Side-chain changes in a nanobody against an HMA domain-containing protein

The starting design is a nanobody (VHH) modelled against a helix, a loop and a strand of its target, an HMA domain-containing protein from Pseudomonadota.

Target sequence: MHRQLFKISGLNDAQCVRALANAIQDLPSVTHIDISAGNSEVDVEHGNFVSPEEILQAIVDAGFEAEYTAH

Starting design: QVQLVESGGALVQPGGSLRLSCAASGFIANVRTNRWYRQAPGKEREWVAGIKTSDGSTSYEDSVKGRFTISRDDARNTVYLQMNSLKPEDTAVYYCAKLVPITTRRLDSYWGQGTQVTVSS

Numbering is sequential along each chain and follows no antibody scheme. The binder's CDR3 runs alongside the target strand, where binder Arg105, Leu107 and Ser109 pair backbone to backbone with target Ile35, Ile33 and Thr31. Binder Arg32 and Thr33 in CDR1 and Lys52 in CDR2 meet the target helix at Gln25 and Asp26, while framework Tyr37 and Trp47 cover the target loop around Ser29.

All structures and outcomes here come from computation, with no assay behind them. Each mutant is made from, and compared with, the best design so far, called the reference.

Identify the impact of Arg106 to Asn on the binding strength of this binder.

Prediction: Computed binding strength decreases sharply. In the reference, this CDR3 arginine lies against target Asp34, but the mutant has no reliable pose. A long, positive side chain may suit that acidic neighbour better than a short, neutral one.

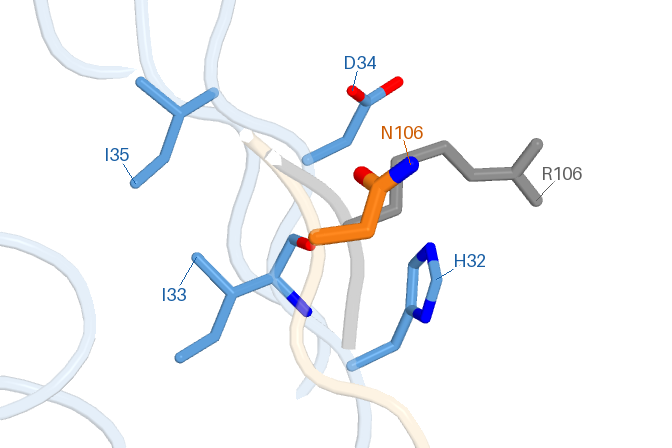
Arg106 to Asn beside target His32, Ile33, Asp34 and Ile35, with the old side chain gray, the new one orange and target residues blue. The close-ups each come from a single predicted structure, whose polar contacts are dashed; a bond that most other predictions lack is treated as absent in the text.

Does combining Thr33 to Ile, Arg106 to Lys and Ser109 to Pro leave affinity intact?

Prediction: No, predicted affinity drops steeply, and the binder cannot be placed with confidence. The original residues meet target Asp26, Asp34 and Thr31, respectively. Lysine keeps the charge, whereas isoleucine loses a hydroxyl and proline lacks the backbone NH used in strand pairing, but their effects cannot be separated.

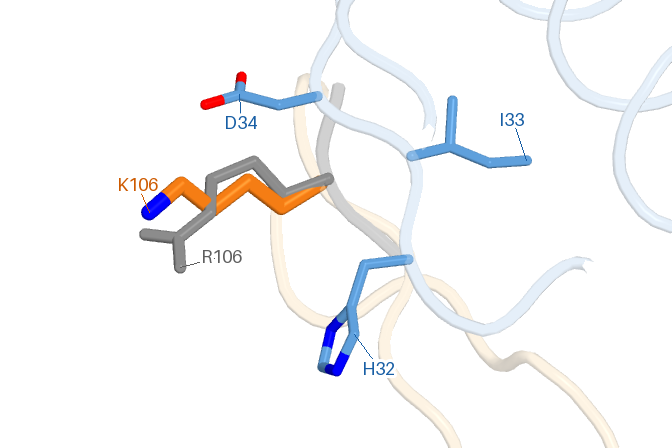
Arg106 to Lys near target His32, Ile33 and Asp34.

Could Arg32 to Leu, Arg105 to Phe and Asp108 to Ala cost the binder some of its grip?

Prediction: Yes, the modelled grip loosens greatly, leaving no dependable pose. In the reference, Arg32 hydrogen-bonds to target Gln25, Arg105 rests on target Ile35, and Asp108 grazes target Thr31 and His32. Leucine's side chain cannot make that hydrogen bond, though any of the three lost charges could matter.

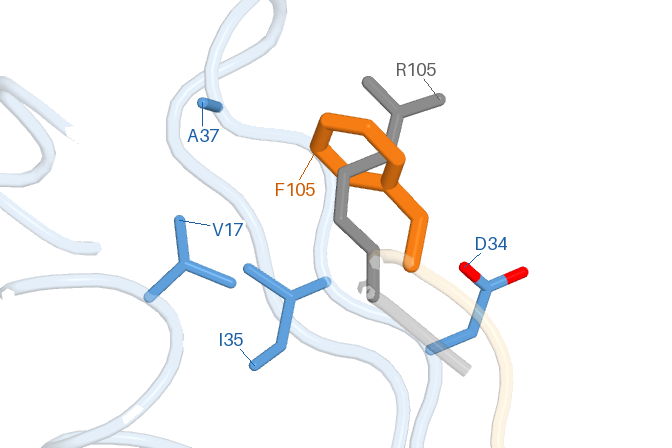
Arg105 to Phe, overlaid on the reference pose, near target Val17, Asp34, Ile35 and Ala37.

Tag the Ser109 to Tyr mutant with one of: better, worse, tie.

Prediction: Worse, by a wide margin. Ser109 hydrogen-bonds to the backbone of target Thr31 through both its own backbone and its hydroxyl. No trustworthy pose emerges with tyrosine, whose ring is probably too bulky for such close pairing.

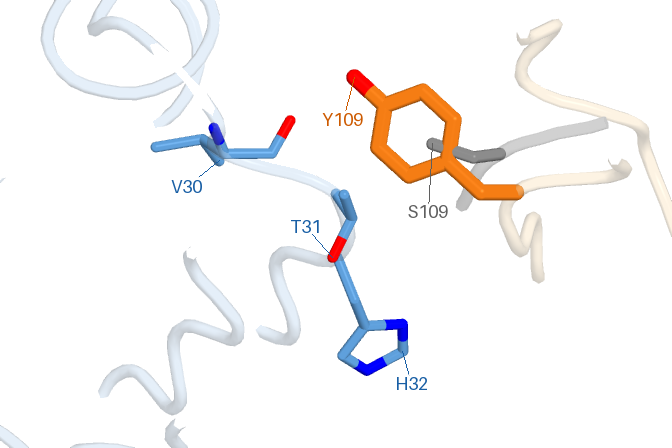
Ser109 to Tyr, overlaid on the reference pose, beside target Val30, Thr31 and His32.

Can you tell whether Leu99 to His damages the interface?

Prediction: Yes, binding is expected to suffer badly. Leu99, at the base of CDR3, sits against target Gln25 and Thr31. The mutant's placement is uncertain, but a flat, polar ring plausibly fills this space less well than leucine's nonpolar branches.

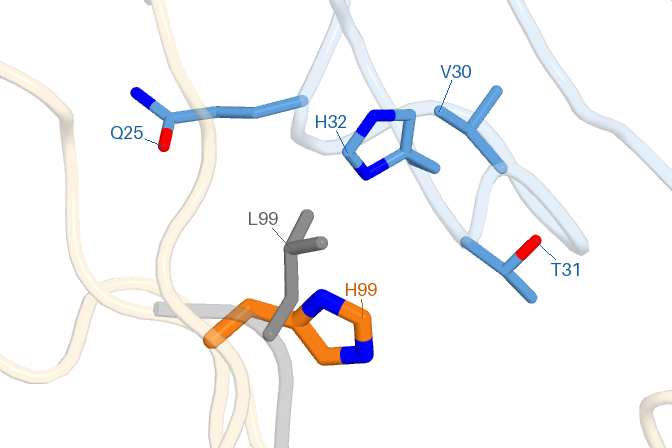
Leu99 to His among target Gln25, Val30, Thr31 and His32.

Is this binder improved by Arg35 to Val?

Prediction: It appears not; predicted binding worsens severely, with no convincing pose. Arg35 in CDR1 hydrogen-bonds to the backbone of target Gln25, Leu27 and Val30, where the helix gives way to a loop. Valine has neither the reach nor the donors, so an anchor is probably lost.

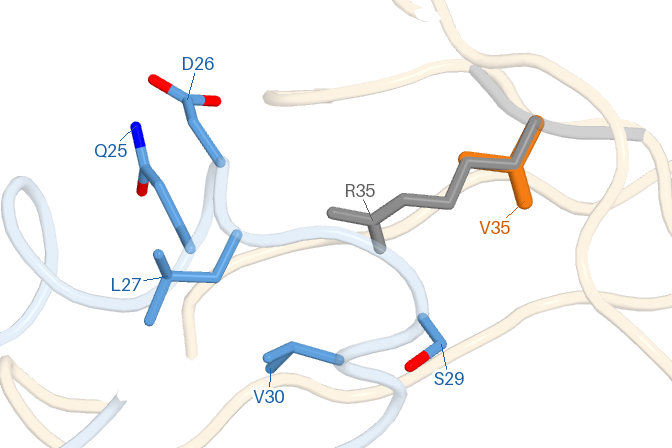
Arg35 to Val, overlaid on the reference pose, facing target Gln25, Leu27 and Val30.

Identify the joint impact of Thr104 to Pro, Arg105 to Ala and Leu107 to Ala on binding strength.

Prediction: Computed binding strength increases, and this mutant becomes the reference. Both alanines preserve the strand pairing, and Ala107 also touches target Gln25. Pro104, like the threonine, only skims the target helix. Elsewhere, binder Arg32 trades its hydrogen bond to target Gln25 for one to Asn22 and a salt bridge with Asp26. Proline may stiffen CDR3, or smaller side chains may let it settle, but no single change can take the credit.

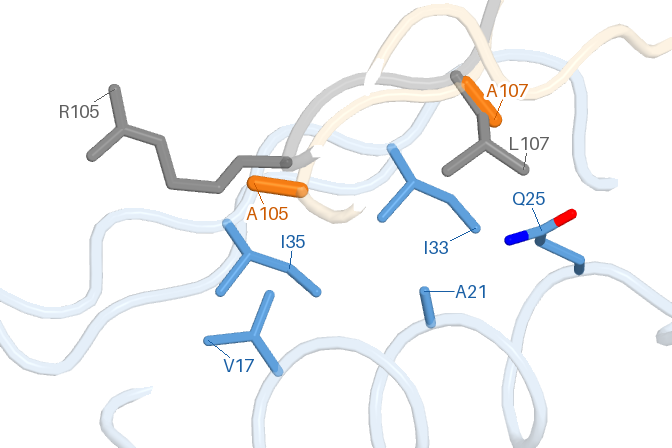
Leu107 to Ala and Arg105 to Ala against target Val17, Ala21, Gln25, Ile33 and Ile35.

Does Ala105 to Asn leave the binder's affinity intact?

Prediction: No, modelled affinity drops. Asparagine keeps alanine's pairing and packing with target Ile35 and even adds a hydrogen bond to its backbone, so the contacts do not explain the loss. Stripping water from the amide may cost more than the bond repays.

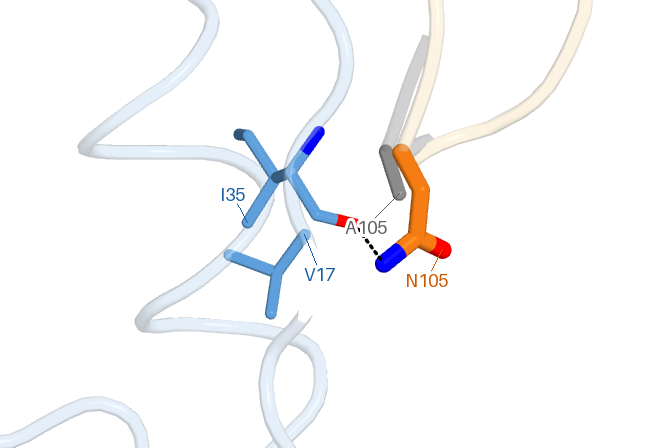
Ala105 to Asn beside target Val17 and Ile35.

Could Thr33 to His cost the binder some of its grip on the target?

Prediction: No, the predicted grip tightens greatly, and His33 joins the reference. Threonine at this CDR1 position now hardly reaches target Asp26. Histidine lies against that aspartate and hydrogen-bonds both to it and to the backbone of target Gln25. Its ring, able to donate and accept hydrogen bonds, seems well matched to this polar end of the helix.

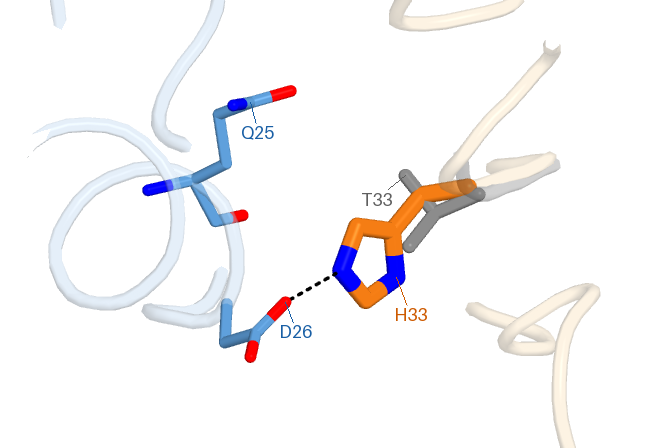
Thr33 to His facing target Gln25 and Asp26.

Tag the His33 to Lys mutant as better, worse or a tie.

Prediction: Much worse. Lysine still touches target Asp26 and bonds to its backbone, but histidine's bonds to that side chain and to the target Gln25 backbone disappear. The placement of polar atoms apparently counts for more here than a positive charge.

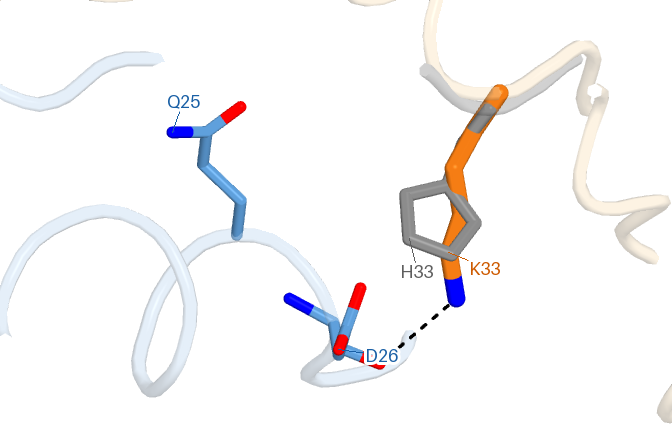
His33 to Lys beside target Gln25 and Asp26.

Would you be able to tell whether Ala107 to Phe damages the interface?

Prediction: It does not; binding is expected to benefit greatly, and Phe107 is carried forward. The backbone bonds to target His32 and Ile33 persist, while packing extends from target Gln25 to Ala21 and Ile33. The ring probably fills a largely nonpolar hollow between helix and strand that alanine leaves open.

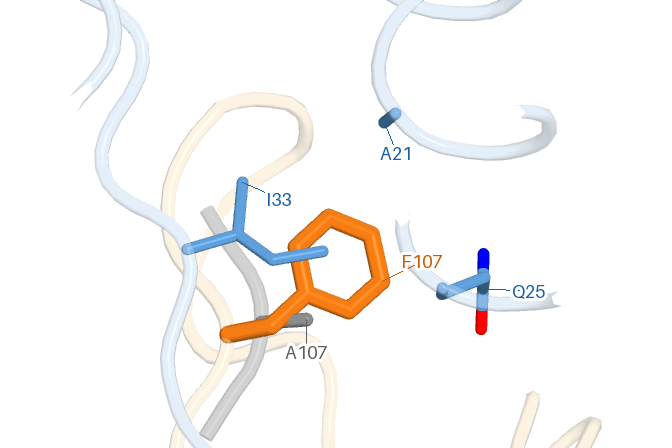
Ala107 to Phe among target Ala21, Gln25 and Ile33.

Is this binder improved by Ala105 to Trp?

Prediction: It appears not; computed binding worsens. Tryptophan pairs and packs with target Ile35 just as alanine does, so the contacts offer no clear cause. Its bulk finds no new partner, and together with the asparagine result this suggests a preference for a small side chain.

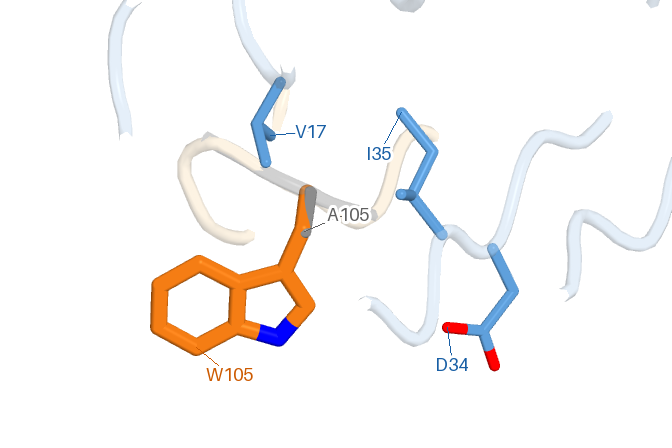
Ala105 to Trp near target Val17, Asp34 and Ile35.

Identify the impact of Phe107 to Arg on binding strength.

Prediction: Modelled binding strength decreases steeply. Arginine hydrogen-bonds to target Asn22 and Gln25 and still meets Ile33, but gives up the packing against target Ala21 and Gln25 and the backbone bond to target His32. New polar bonds seem a poor exchange for the ring's nonpolar fit.

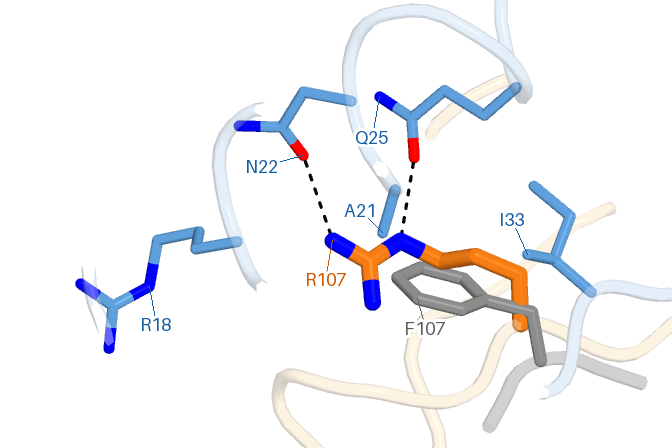
Phe107 to Arg among target Arg18, Ala21, Asn22, Gln25 and Ile33.

Do His33 to Asp, Phe107 to Asp and Ser109 to Thr together leave affinity intact?

Prediction: No, predicted affinity drops drastically, and no reliable pose remains. One aspartate would face the like charge of target Asp26, the other replaces the ring lying on target Ala21 and Ile33, and threonine adds a methyl beside target Thr31. Each could contribute.

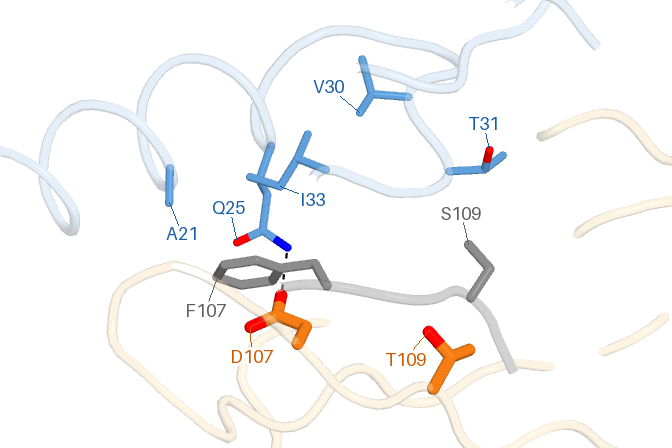
Phe107 to Asp and Ser109 to Thr near target Ala21, Gln25, Thr31 and Ile33.

Could His33 to Tyr, Phe107 to Leu and Ser109 to Pro cost the binder some grip?

Prediction: Yes, the computed grip loosens. Tyrosine touches target Asp26 without histidine's hydrogen bonds, leucine reaches target Gln25 and Ile33 but misses Ala21, and proline rests on target Thr31 without bonding to it. Binder Lys52 also loses its salt bridge to target Asp26. The share of each change is unknown.

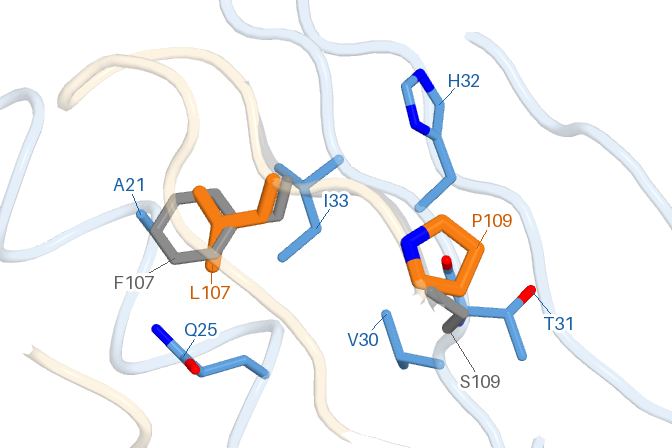
Phe107 to Leu and Ser109 to Pro near target Ala21, Gln25, Thr31 and Ile33.

Tag the mutant combining His33 to Ala, Leu99 to His and Phe107 to His as better, worse or a tie.

Prediction: Far worse. Ala33 has no lasting contact with the target. His107 keeps phenylalanine's partners and adds a hydrogen bond to target Gln25, while His99 swaps target Thr31 for Ile33 and bonds to the target Val30 backbone. Releasing the helix end, burying polar rings, or both may outweigh these gains.

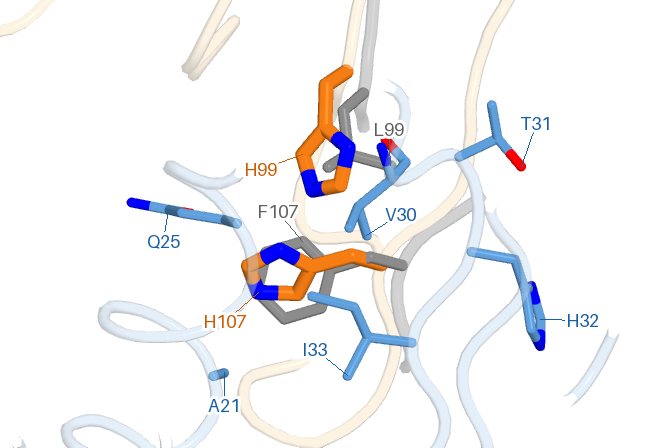
Phe107 to His and Leu99 to His among target Ala21, Gln25, Val30, Thr31 and Ile33.

Can you tell whether Ala105 to Met, Arg106 to His and Asp108 to Arg damage the interface?

Prediction: Yes, binding is expected to suffer heavily. The binder shifts, with Met105 pairing to target Ala37 in place of Ile35. His106 hydrogen-bonds to target Asp34, and position 108 exchanges its bond to target His32 for a salt bridge with that same aspartate. Binder His33 loses its bonds to the helix, a plausible price of the shift.

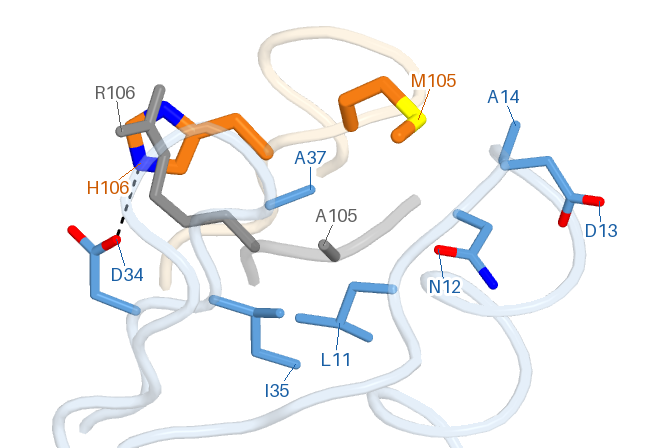
Ala105 to Met and Arg106 to His near target Asp13, Asp34, Ile35 and Ala37, with the reference overlaid on the mutant's pose.

Is this binder improved by Ser109 to Pro alone?

Prediction: It appears not; modelled binding worsens. Proline still contacts target Thr31, but has neither a backbone NH nor a hydroxyl to maintain serine's hydrogen bonds. This end of the strand pairing probably frays.

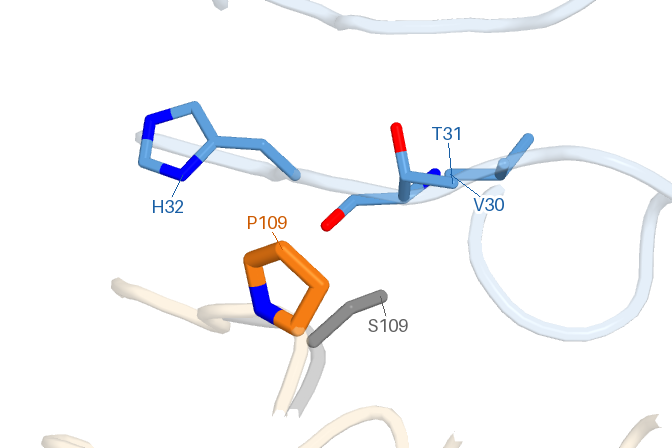
Ser109 to Pro beside target Val30, Thr31 and His32.

Identify the impact of Leu99 to Ser on binding strength.

Prediction: Computed binding strength decreases greatly. Serine gives up leucine's packing against target Gln25 and Thr31 and merely brushes Val30. Binder Phe107 also loses its contact with target Ala21 and its bond to target His32, suggesting that leucine supports its neighbours too.

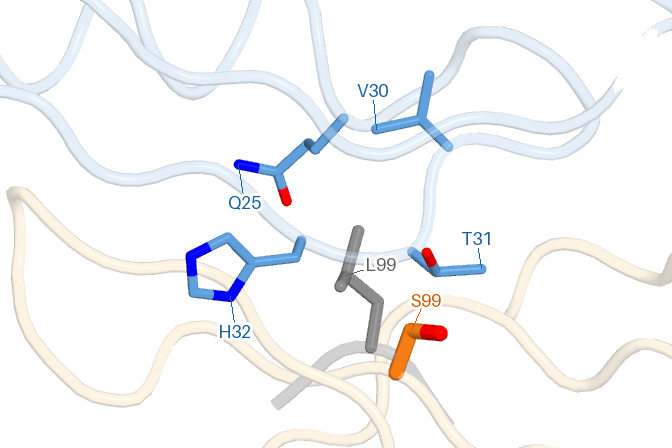
Leu99 to Ser among target Gln25, Val30, Thr31 and His32.

The best design overall carries Thr33 to His, Thr104 to Pro, Arg105 to Ala and Leu107 to Phe. It is predicted to bind far better than the start, through a confidently modelled interface.

Final design: QVQLVESGGALVQPGGSLRLSCAASGFIANVRHNRWYRQAPGKEREWVAGIKTSDGSTSYEDSVKGRFTISRDDARNTVYLQMNSLKPEDTAVYYCAKLVPITPARFDSYWGQGTQVTVSS

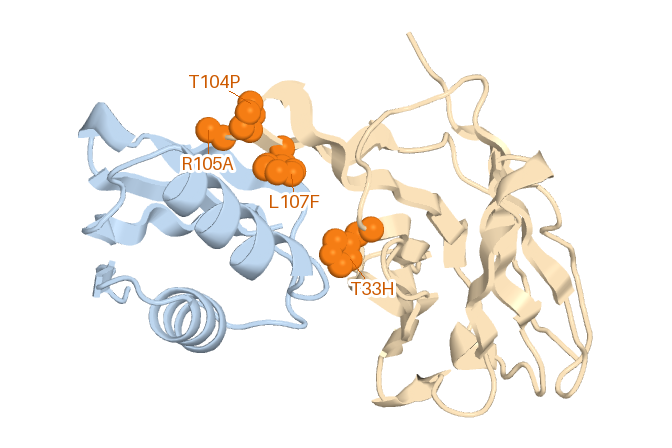
The final complex, with the target pale blue, the binder pale orange and side chains that differ from the start as orange spheres.

Against this target, the predictions favor a CDR3 that pairs its backbone with target Thr31, Ile33 and Ile35. Along that stretch, they favor small alanine at binder position 105, a nonpolar aromatic ring at 107 between helix and strand, and serine at 109, with nonpolar Leu99 packed nearby. Binder Arg106 is worth keeping, although its final contacts are faint, and Pro104 is never tested alone.

Around target Gln25 and Asp26, the predictions favor well-placed polar groups: binder His33 and Arg35 for hydrogen bonds, with Arg32 and Lys52 supplying salt bridges. Framework Tyr37, Trp47, Glu61 and Trp111 cover the target's loops, though no mutant probes them. The predictions weigh against larger side chains at binder position 105, charge at 107, proline or tyrosine at 109, polar residues at 99, lysine at 33 and a short nonpolar residue at 35. An added hydrogen bond is no assurance of a better design, especially when it costs nonpolar packing.